# A minibinder for a Pseudomonas DUF1652 protein

The starting design is a 93-residue minibinder that rests two helices and their connecting loop against its target, a DUF1652 domain-containing protein from Pseudomonas. All structures and binding effects described here come from prediction, not measurement.

Target sequence: MALSELELRHIIERSFLPLQCKCVIDSRGELSVELLDQSTGRNLIAGGIPRSHFDSCRGIANFVAEMKAQLATQGGGEAVSRRG

Starting design: SKEYKEIFEKRAEKVYNEVKKELIEYSPLGEELVNKYLKPLFLFEKEFVSSLLAQEDISESIFILLMSEFEQDMKNNLEELKKKAEELEKENN

Structure prediction before any mutation:
Amino acid sequence: MALSELELRHIIERSFLPLQCKCVIDSRGELSVELLDQSTGRNLIAGGIPRSHFDSCRGIANFVAEMKAQLATQGGGEAVSRRG
Amino acid sequence: SKEYKEIFEKRAEKVYNEVKKELIEYSPLGEELVNKYLKPLFLFEKEFVSSLLAQEDISESIFILLMSEFEQDMKNNLEELKKKAEELEKENN
């Protein structure tokens, strides 16, 4: 059974709590995900994600873990060339 | 809801044990593959789904969908590990 767009958005957005997440389907039928860490004000936007990444619990769980890791890295990554 | 989480976790354990048994029966390497790969994947995916289902406003349709997707993924994980067992057995011959 294919997930509906609303069901997939709901699952993804809830998976990131307490991080604020907006998940939208773009005009190409691909997912765009925006995460906001309200404690730091940092955000991460990932677009052009094929629906095939979300065909399984492992796929969805991996995506969530990867986005959380990227958000943490982006927060430090802006100053990667600087120590401390 | 707590009810959805509890139902899911009971079903998830049953599915895991069925998949584990099948992999162990499939290959003499089955128990090693369970410990190294299947069990960590199961725990990772179970924690993910359980944390979602614990939320109070999860709809019944989302609950059913997540259970179905979890079960399918465990079956997919089993098939991947059967293939891995076959490849490792060829290397040991």

On the binder's second helix, Phe44 and Phe48 meet the target helix around Ala61, Glu45 lies against target Arg58, and Leu52 touches target Arg14 and Ser15. In the binder's loop, Gln55 and Asp57 engage target Arg14. Along its third helix, Ile62 meets target Glu7 and Ile11, Leu65 touches target Leu3, and Asp73 and Glu80 reach target Arg58.

Each trial makes substitutions in the working design, the best binder so far, and is judged against it.

## The second helix, the loop and their neighbours

Problem 1. Sort Asp57→Leu + Ile62→Lys into one of three bins: stronger binder, weaker binder, or no change.

Solution. Weaker binder, by prediction, so the starting design stays. Binder Asp57 gives up its salt bridge to target Arg14, and a charged lysine replaces the isoleucine beside target Glu7 and Ile11. The variant cannot be placed reliably. Poorer hydrophobic packing at position 62 is plausible, but the pair does not isolate it.

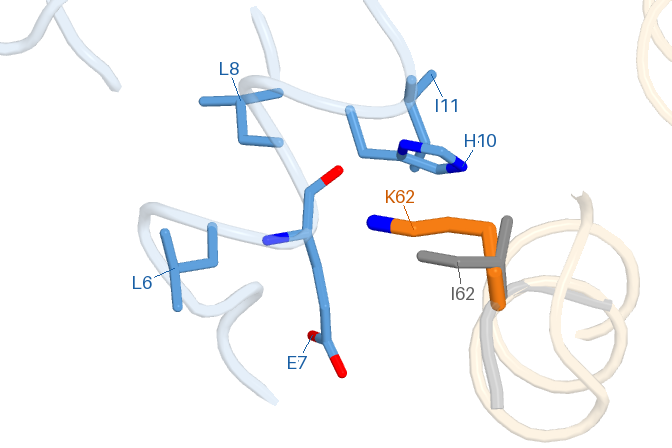
Ile62→Lys is overlaid on the earlier pose, with the old side chain gray, the new one orange, and target residues including Glu7, His10 and Ile11 blue. Here and below, any dashes link polar atoms that lie close in one sampled model; the text goes by what most predictions agree on, which may be fewer bonds.

Problem 2. After Phe48→Asp, does the binder bind the target more or less avidly?

Solution. Less avidly, the prediction suggests. Binder Phe48 nestles among target Ser15, Ile60, Ala61 and Val64. No dependable arrangement emerges for the variant, but a short, charged side chain probably suits this largely nonpolar patch poorly.

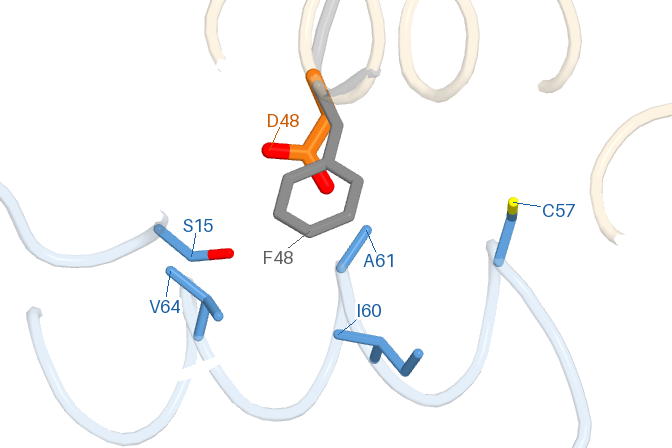
Phe48→Asp is overlaid on the earlier pose beside target Ser15, Ile60, Ala61 and Val64.

Problem 3. What consequence does Gln55→Glu have for binding to the target?

Solution. Predicted binding becomes weaker. Binder Gln55 lies against target Arg14 and hydrogen-bonds to both its backbone and its side chain. The new contacts are uncertain. Although glutamate might attract arginine, it lacks glutamine's hydrogen-bond donor, which may matter more here.

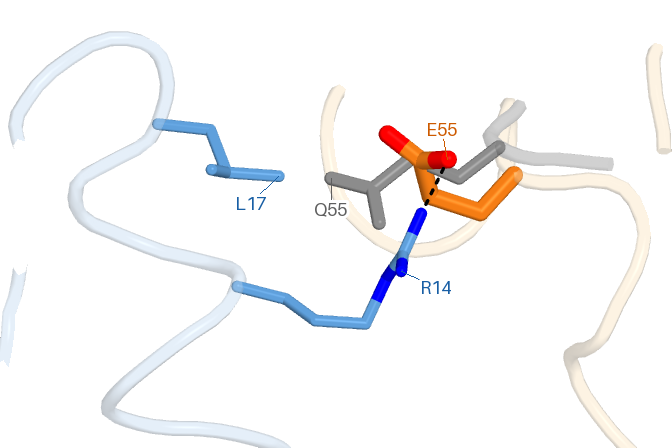
Gln55→Glu is shown with target Arg14 and Leu17.

Problem 4. Does Gln55→Met + Phe70→Ala belong under stronger binder, weaker binder, or no change?

Solution. Weaker binder, as modelled. Methionine cannot reproduce glutamine's hydrogen bonds to target Arg14, while alanine removes a ring that only grazes target Cys57 but might support the binder's own fold. With the variant's placement unresolved, either loss could be responsible.

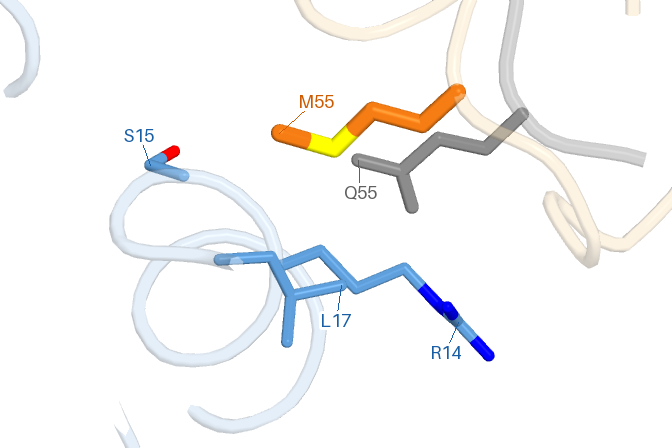
Gln55→Met is shown with target Arg14, Ser15 and Leu17.

Problem 5. After Glu45→Arg + Leu65→Gln, is the target bound more or less avidly?

Solution. Less avidly, according to the prediction. Originally, binder Glu45 rests on target Arg58 and binder Leu65 on target Leu3. Facing arginines may repel, and glutamine offers less nonpolar surface than leucine, but there is no trustworthy complex in which to check either idea.

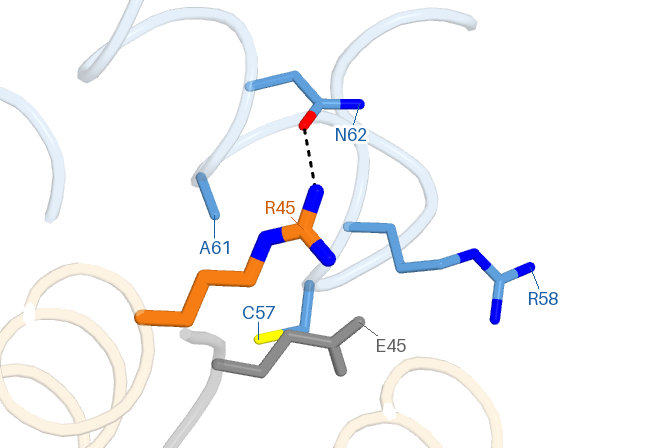
Glu45→Arg is shown with target Cys57, Arg58, Ala61 and Asn62.

Problem 6. What does Phe44→Ser + Phe48→Tyr do to binding?

Solution. Binding is expected to weaken. Serine removes the ring covering target Ala61 and Asn62, and tyrosine adds a hydroxyl to the ring near target Ile60 and Val64. The new geometry is unclear; lost packing, a buried polar group or both could contribute.

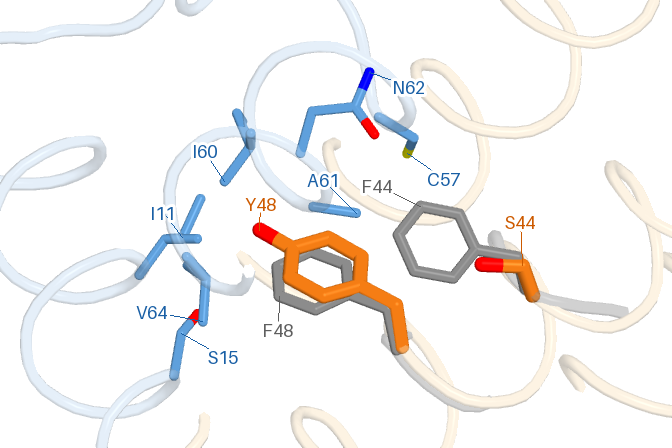
Phe44→Ser + Phe48→Tyr is overlaid on the earlier pose near target Ser15, Ile60, Ala61, Asn62 and Val64.

Problem 7. Sort Asp57→Trp + Asn77→Trp: stronger binder, weaker binder, or no change?

Solution. Weaker binder, by computation. Binder Asp57 pairs with target Arg14, whereas binder Asn77 only brushes target Arg58. Bulky rings may be hard to accommodate at these polar sites, though the variant yields no reliable contacts to explain the result.

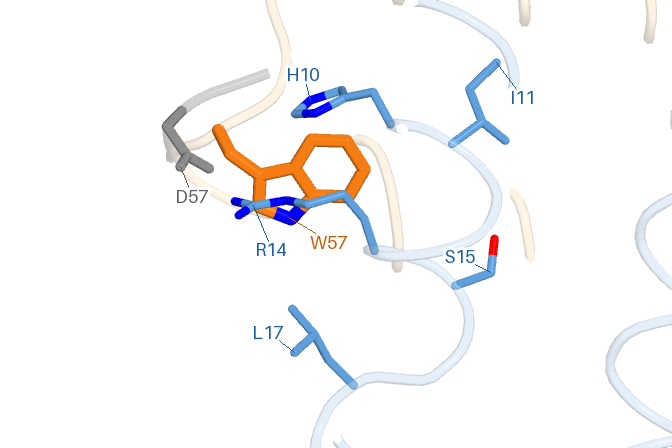
Asp57→Trp is overlaid on the earlier pose near target His10, Ile11 and Arg14.

Problem 8. With Phe44→His + Ile62→His, does the binder hold on more or less avidly?

Solution. Less avidly, as predicted here, so the starting design is still the working design. Binder Phe44 covers target Ala61 and Asn62, and binder Ile62 meets target Glu7 and Ile11. Histidine is more polar than either and may pack less well, although where it would sit is uncertain.

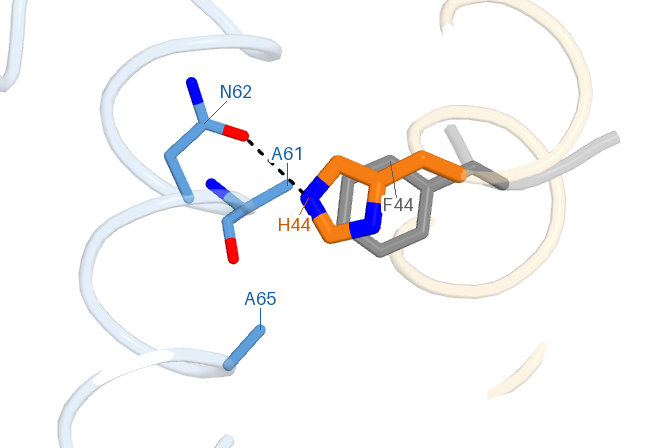
Phe44→His is shown with target Ala61, Asn62 and Ala65.

## Around the target's amino terminus and first helix

Problem 9. What consequence does Leu65→Lys have for binding?

Solution. Predicted binding becomes much stronger, and this variant is the new working design. Leucine touches only target Leu3. Lysine keeps that contact and also lies against target Met1, hydrogen-bonds to the backbone of target Ala2 and forms a salt bridge with target Glu7. Its hydrocarbon stem apparently does leucine's job while its charged tip finds polar partners.

Elsewhere, the backbone of binder Asp57 gains a hydrogen bond to target His10, binder Ser61 gains one to target Glu7, and binder Glu69 meets target Ser56. Binder Asp73 loses its hydrogen bond to the backbone of target Arg58.

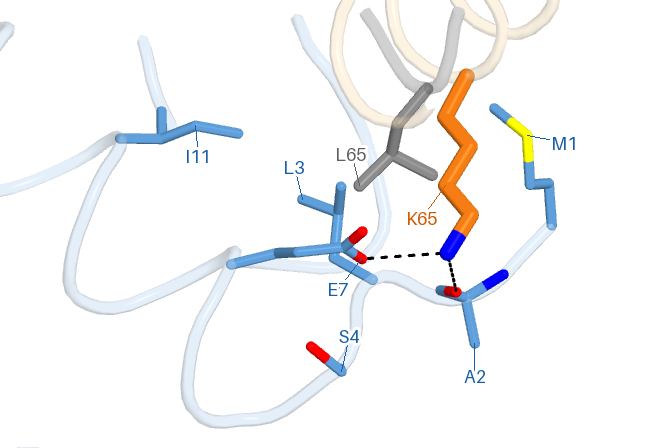
Leu65→Lys is shown with target Met1, Ala2, Leu3 and Glu7.

Problem 10. Which bin fits Asp57→Leu + Ile64→Val: stronger binder, weaker binder, or no change?

Solution. Essentially no change in predicted binding, and the pair is not kept. Binder Leu57 loses the salt bridge to target Arg14 but still lies against it, and its backbone still bonds to target His10. Binder Val64 loses only a glancing touch on target Met1. The salt bridge seems dispensable in this setting.

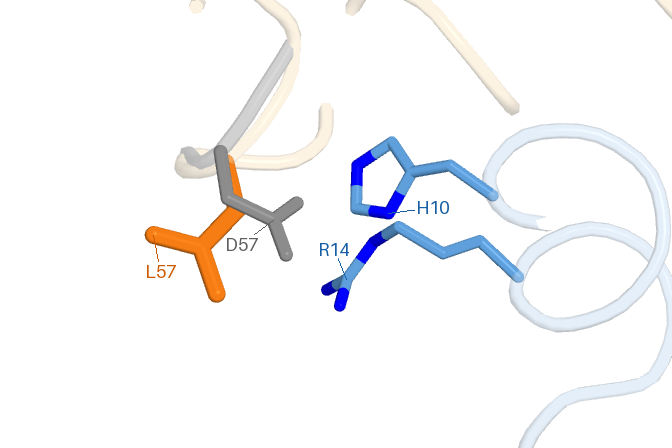
Asp57→Leu is shown with target His10 and Arg14.

Problem 11. After Phe48→Asp + Asp57→Arg, is binding more or less avid?

Solution. Far less avid, the modelling suggests. The binder loses its ring against target Ser15, Ile60 and Ala61, and a positive charge replaces the acid paired with target Arg14. No convincing complex emerges. The loss agrees with trial 2, and charge repulsion may add to it.

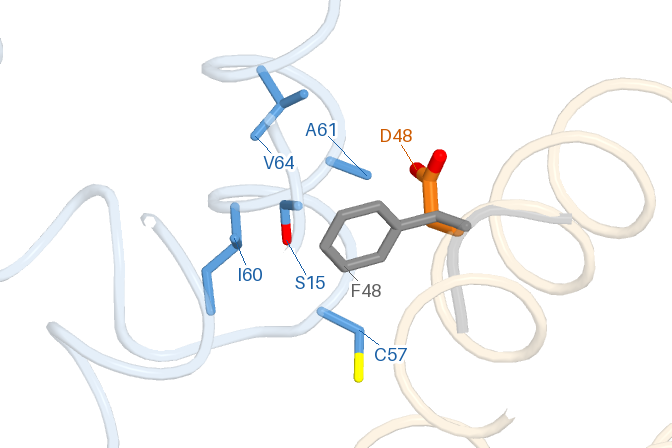
Phe48→Asp is overlaid on the earlier pose among target Ser15, Cys57, Ile60, Ala61 and Val64.

Problem 12. How does Leu66→Tyr + Asn77→Tyr affect binding?

Solution. Computed binding becomes much weaker. Binder Leu66 sits against target Ile11, while binder Asn77 has only a marginal contact with target Arg58. A larger ring at position 66 could crowd the interface, but the variant's position is uncertain and neither substitution is tested alone.

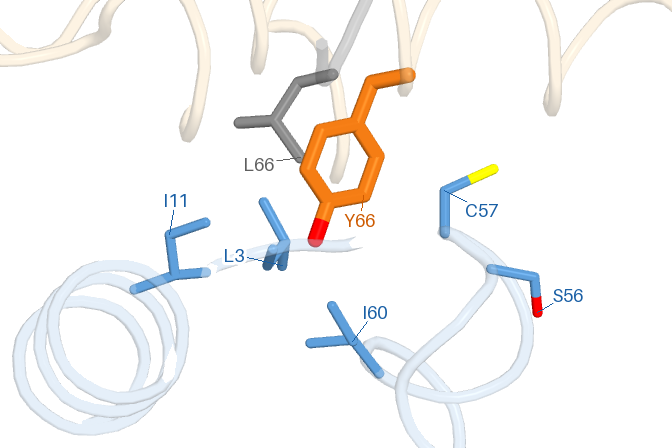
Leu66→Tyr is shown with target Leu3, Ile11, Cys57 and Ile60.

Problem 13. Sort Ile62→Arg into stronger binder, weaker binder, or no change.

Solution. A much weaker binder, by prediction. Binder Ile62 fits against target Glu7 and Ile11, and the arginine variant finds no reliable placement. Despite the nearby acid, this site seems to favor compact hydrophobic packing over a long, charged side chain.

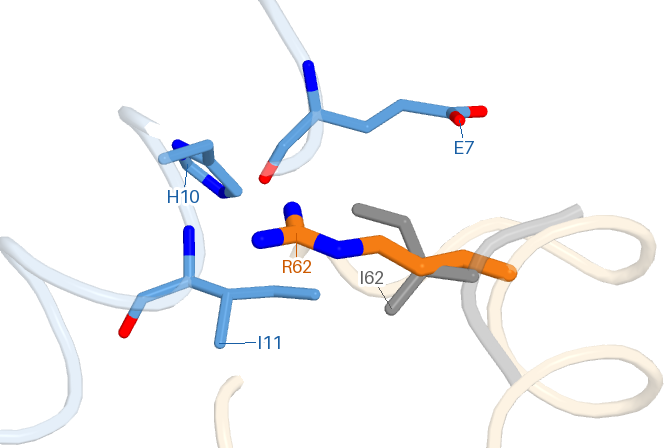
Ile62→Arg is overlaid on the earlier pose beside target Glu7, His10 and Ile11.

Problem 14. After Ile62→Asn, does the binder bind more or less avidly?

Solution. Far less avidly in the model, so the working design still carries only Leu65→Lys. Asparagine keeps contact with target Ile11 but not Glu7. Farther off, target Arg58 trades salt bridges with binder Glu45 and Asp73 for one with binder Glu80, and binder Glu69 leaves target Ser56. Since a small polar residue also fares badly, isoleucine's nonpolar surface probably matters as well as its size.

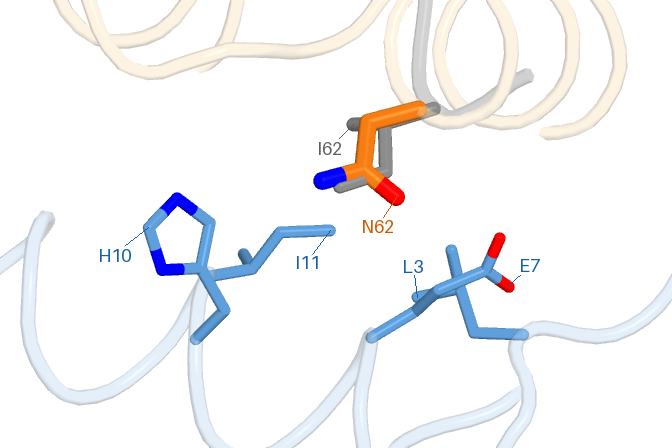
Ile62→Asn is shown with target Leu3, Glu7, His10 and Ile11.

## Around target Ser56 and Arg58

Problem 15. What consequence does Leu52→Ile + Glu69→Met have for binding?

Solution. Predicted binding becomes much stronger, and both substitutions enter the working design. Binder Ile52 keeps leucine's contacts with target Ile11 and Arg14 and adds target Ser15. Binder Met69 rests on target Leu3 and Ser56, where glutamate touches target Ser56 and Cys57. Better nonpolar packing is a reasonable explanation, though the credit cannot be divided.

Binder Asp73 also gains hydrogen bonds to the backbone of target Cys57 and Arg58, and binder Asn77 gains one to that arginine. Binder Glu45 and Asp73 lose their salt bridges to it, and binder Gln55 loses its bond to the side chain of target Arg14.

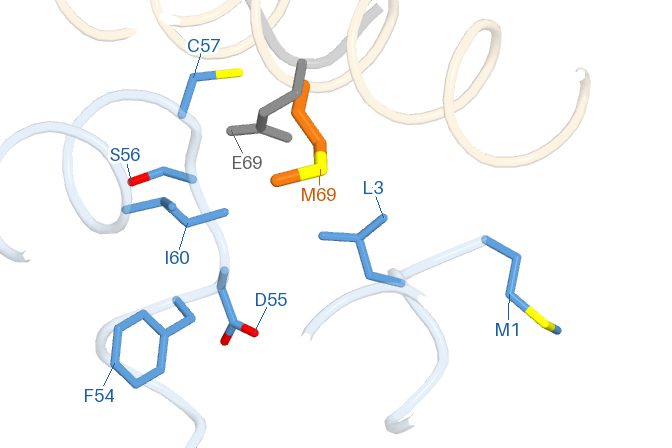
Glu69→Met is shown with target Leu3, Phe54, Ser56 and Cys57.

Problem 16. Place Leu41→Ile + Glu80→Asp in a bin: stronger binder, weaker binder, or no change.

Solution. No appreciable change is predicted, and the working design stays. Binder Ile41 leans on target Arg58, as leucine does. The shorter Asp80 loses the binder's salt bridge to that arginine, suggesting that this bridge contributes little.

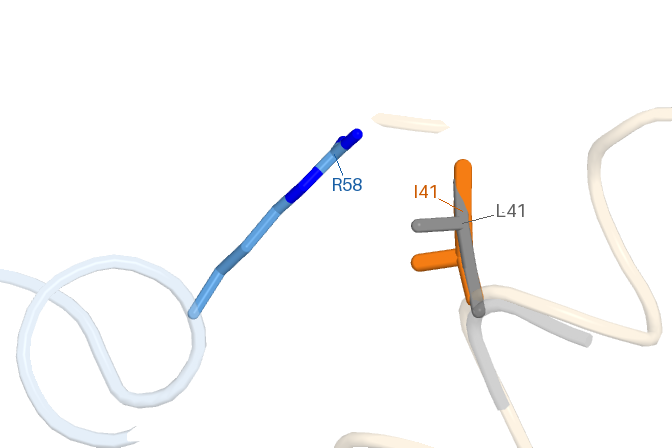
Leu41→Ile is shown with target Arg58.

## The whole interface

The best design comes from trial 15 and carries Leu52→Ile + Leu65→Lys + Glu69→Met. It is predicted to bind far better than the start, with a confidently modelled interface.

Final design: SKEYKEIFEKRAEKVYNEVKKELIEYSPLGEELVNKYLKPLFLFEKEFVSSILAQEDISESIFIKLMSMFEQDMKNNLEELKKKAEELEKENN

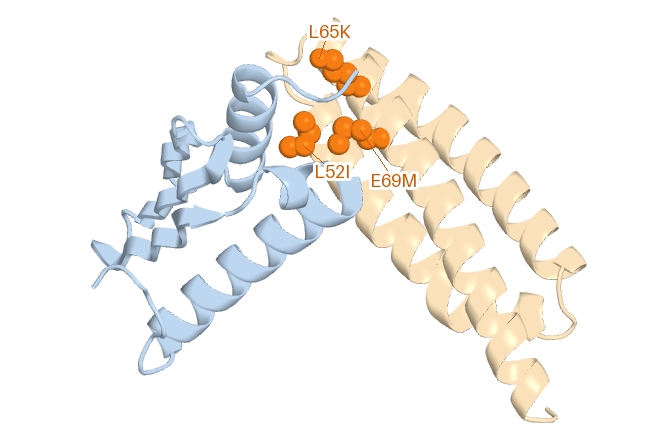
The final complex shows the target in pale blue and the binder in pale orange, with side chains that differ from the start as orange spheres.

The predictions favor a hydrophobic centre: binder Phe48 against target Ile60, Ala61 and Val64, and binder Ile62 against target Ile11. Nonpolar side chains at binder positions 44, 52, 66 and 69 extend this surface, though their evidence comes only from paired substitutions.

Around that centre, they favor well-placed polar groups: binder Lys65 reaching target Glu7 and the Ala2 backbone, and binder Gln55 bonding to the backbone of target Arg14. The salt bridges from binder positions 57 and 80 appear optional. They disfavor an acid at binder position 48 or 55, and polar or charged replacements for binder Ile62, even with an opposite charge nearby on the target.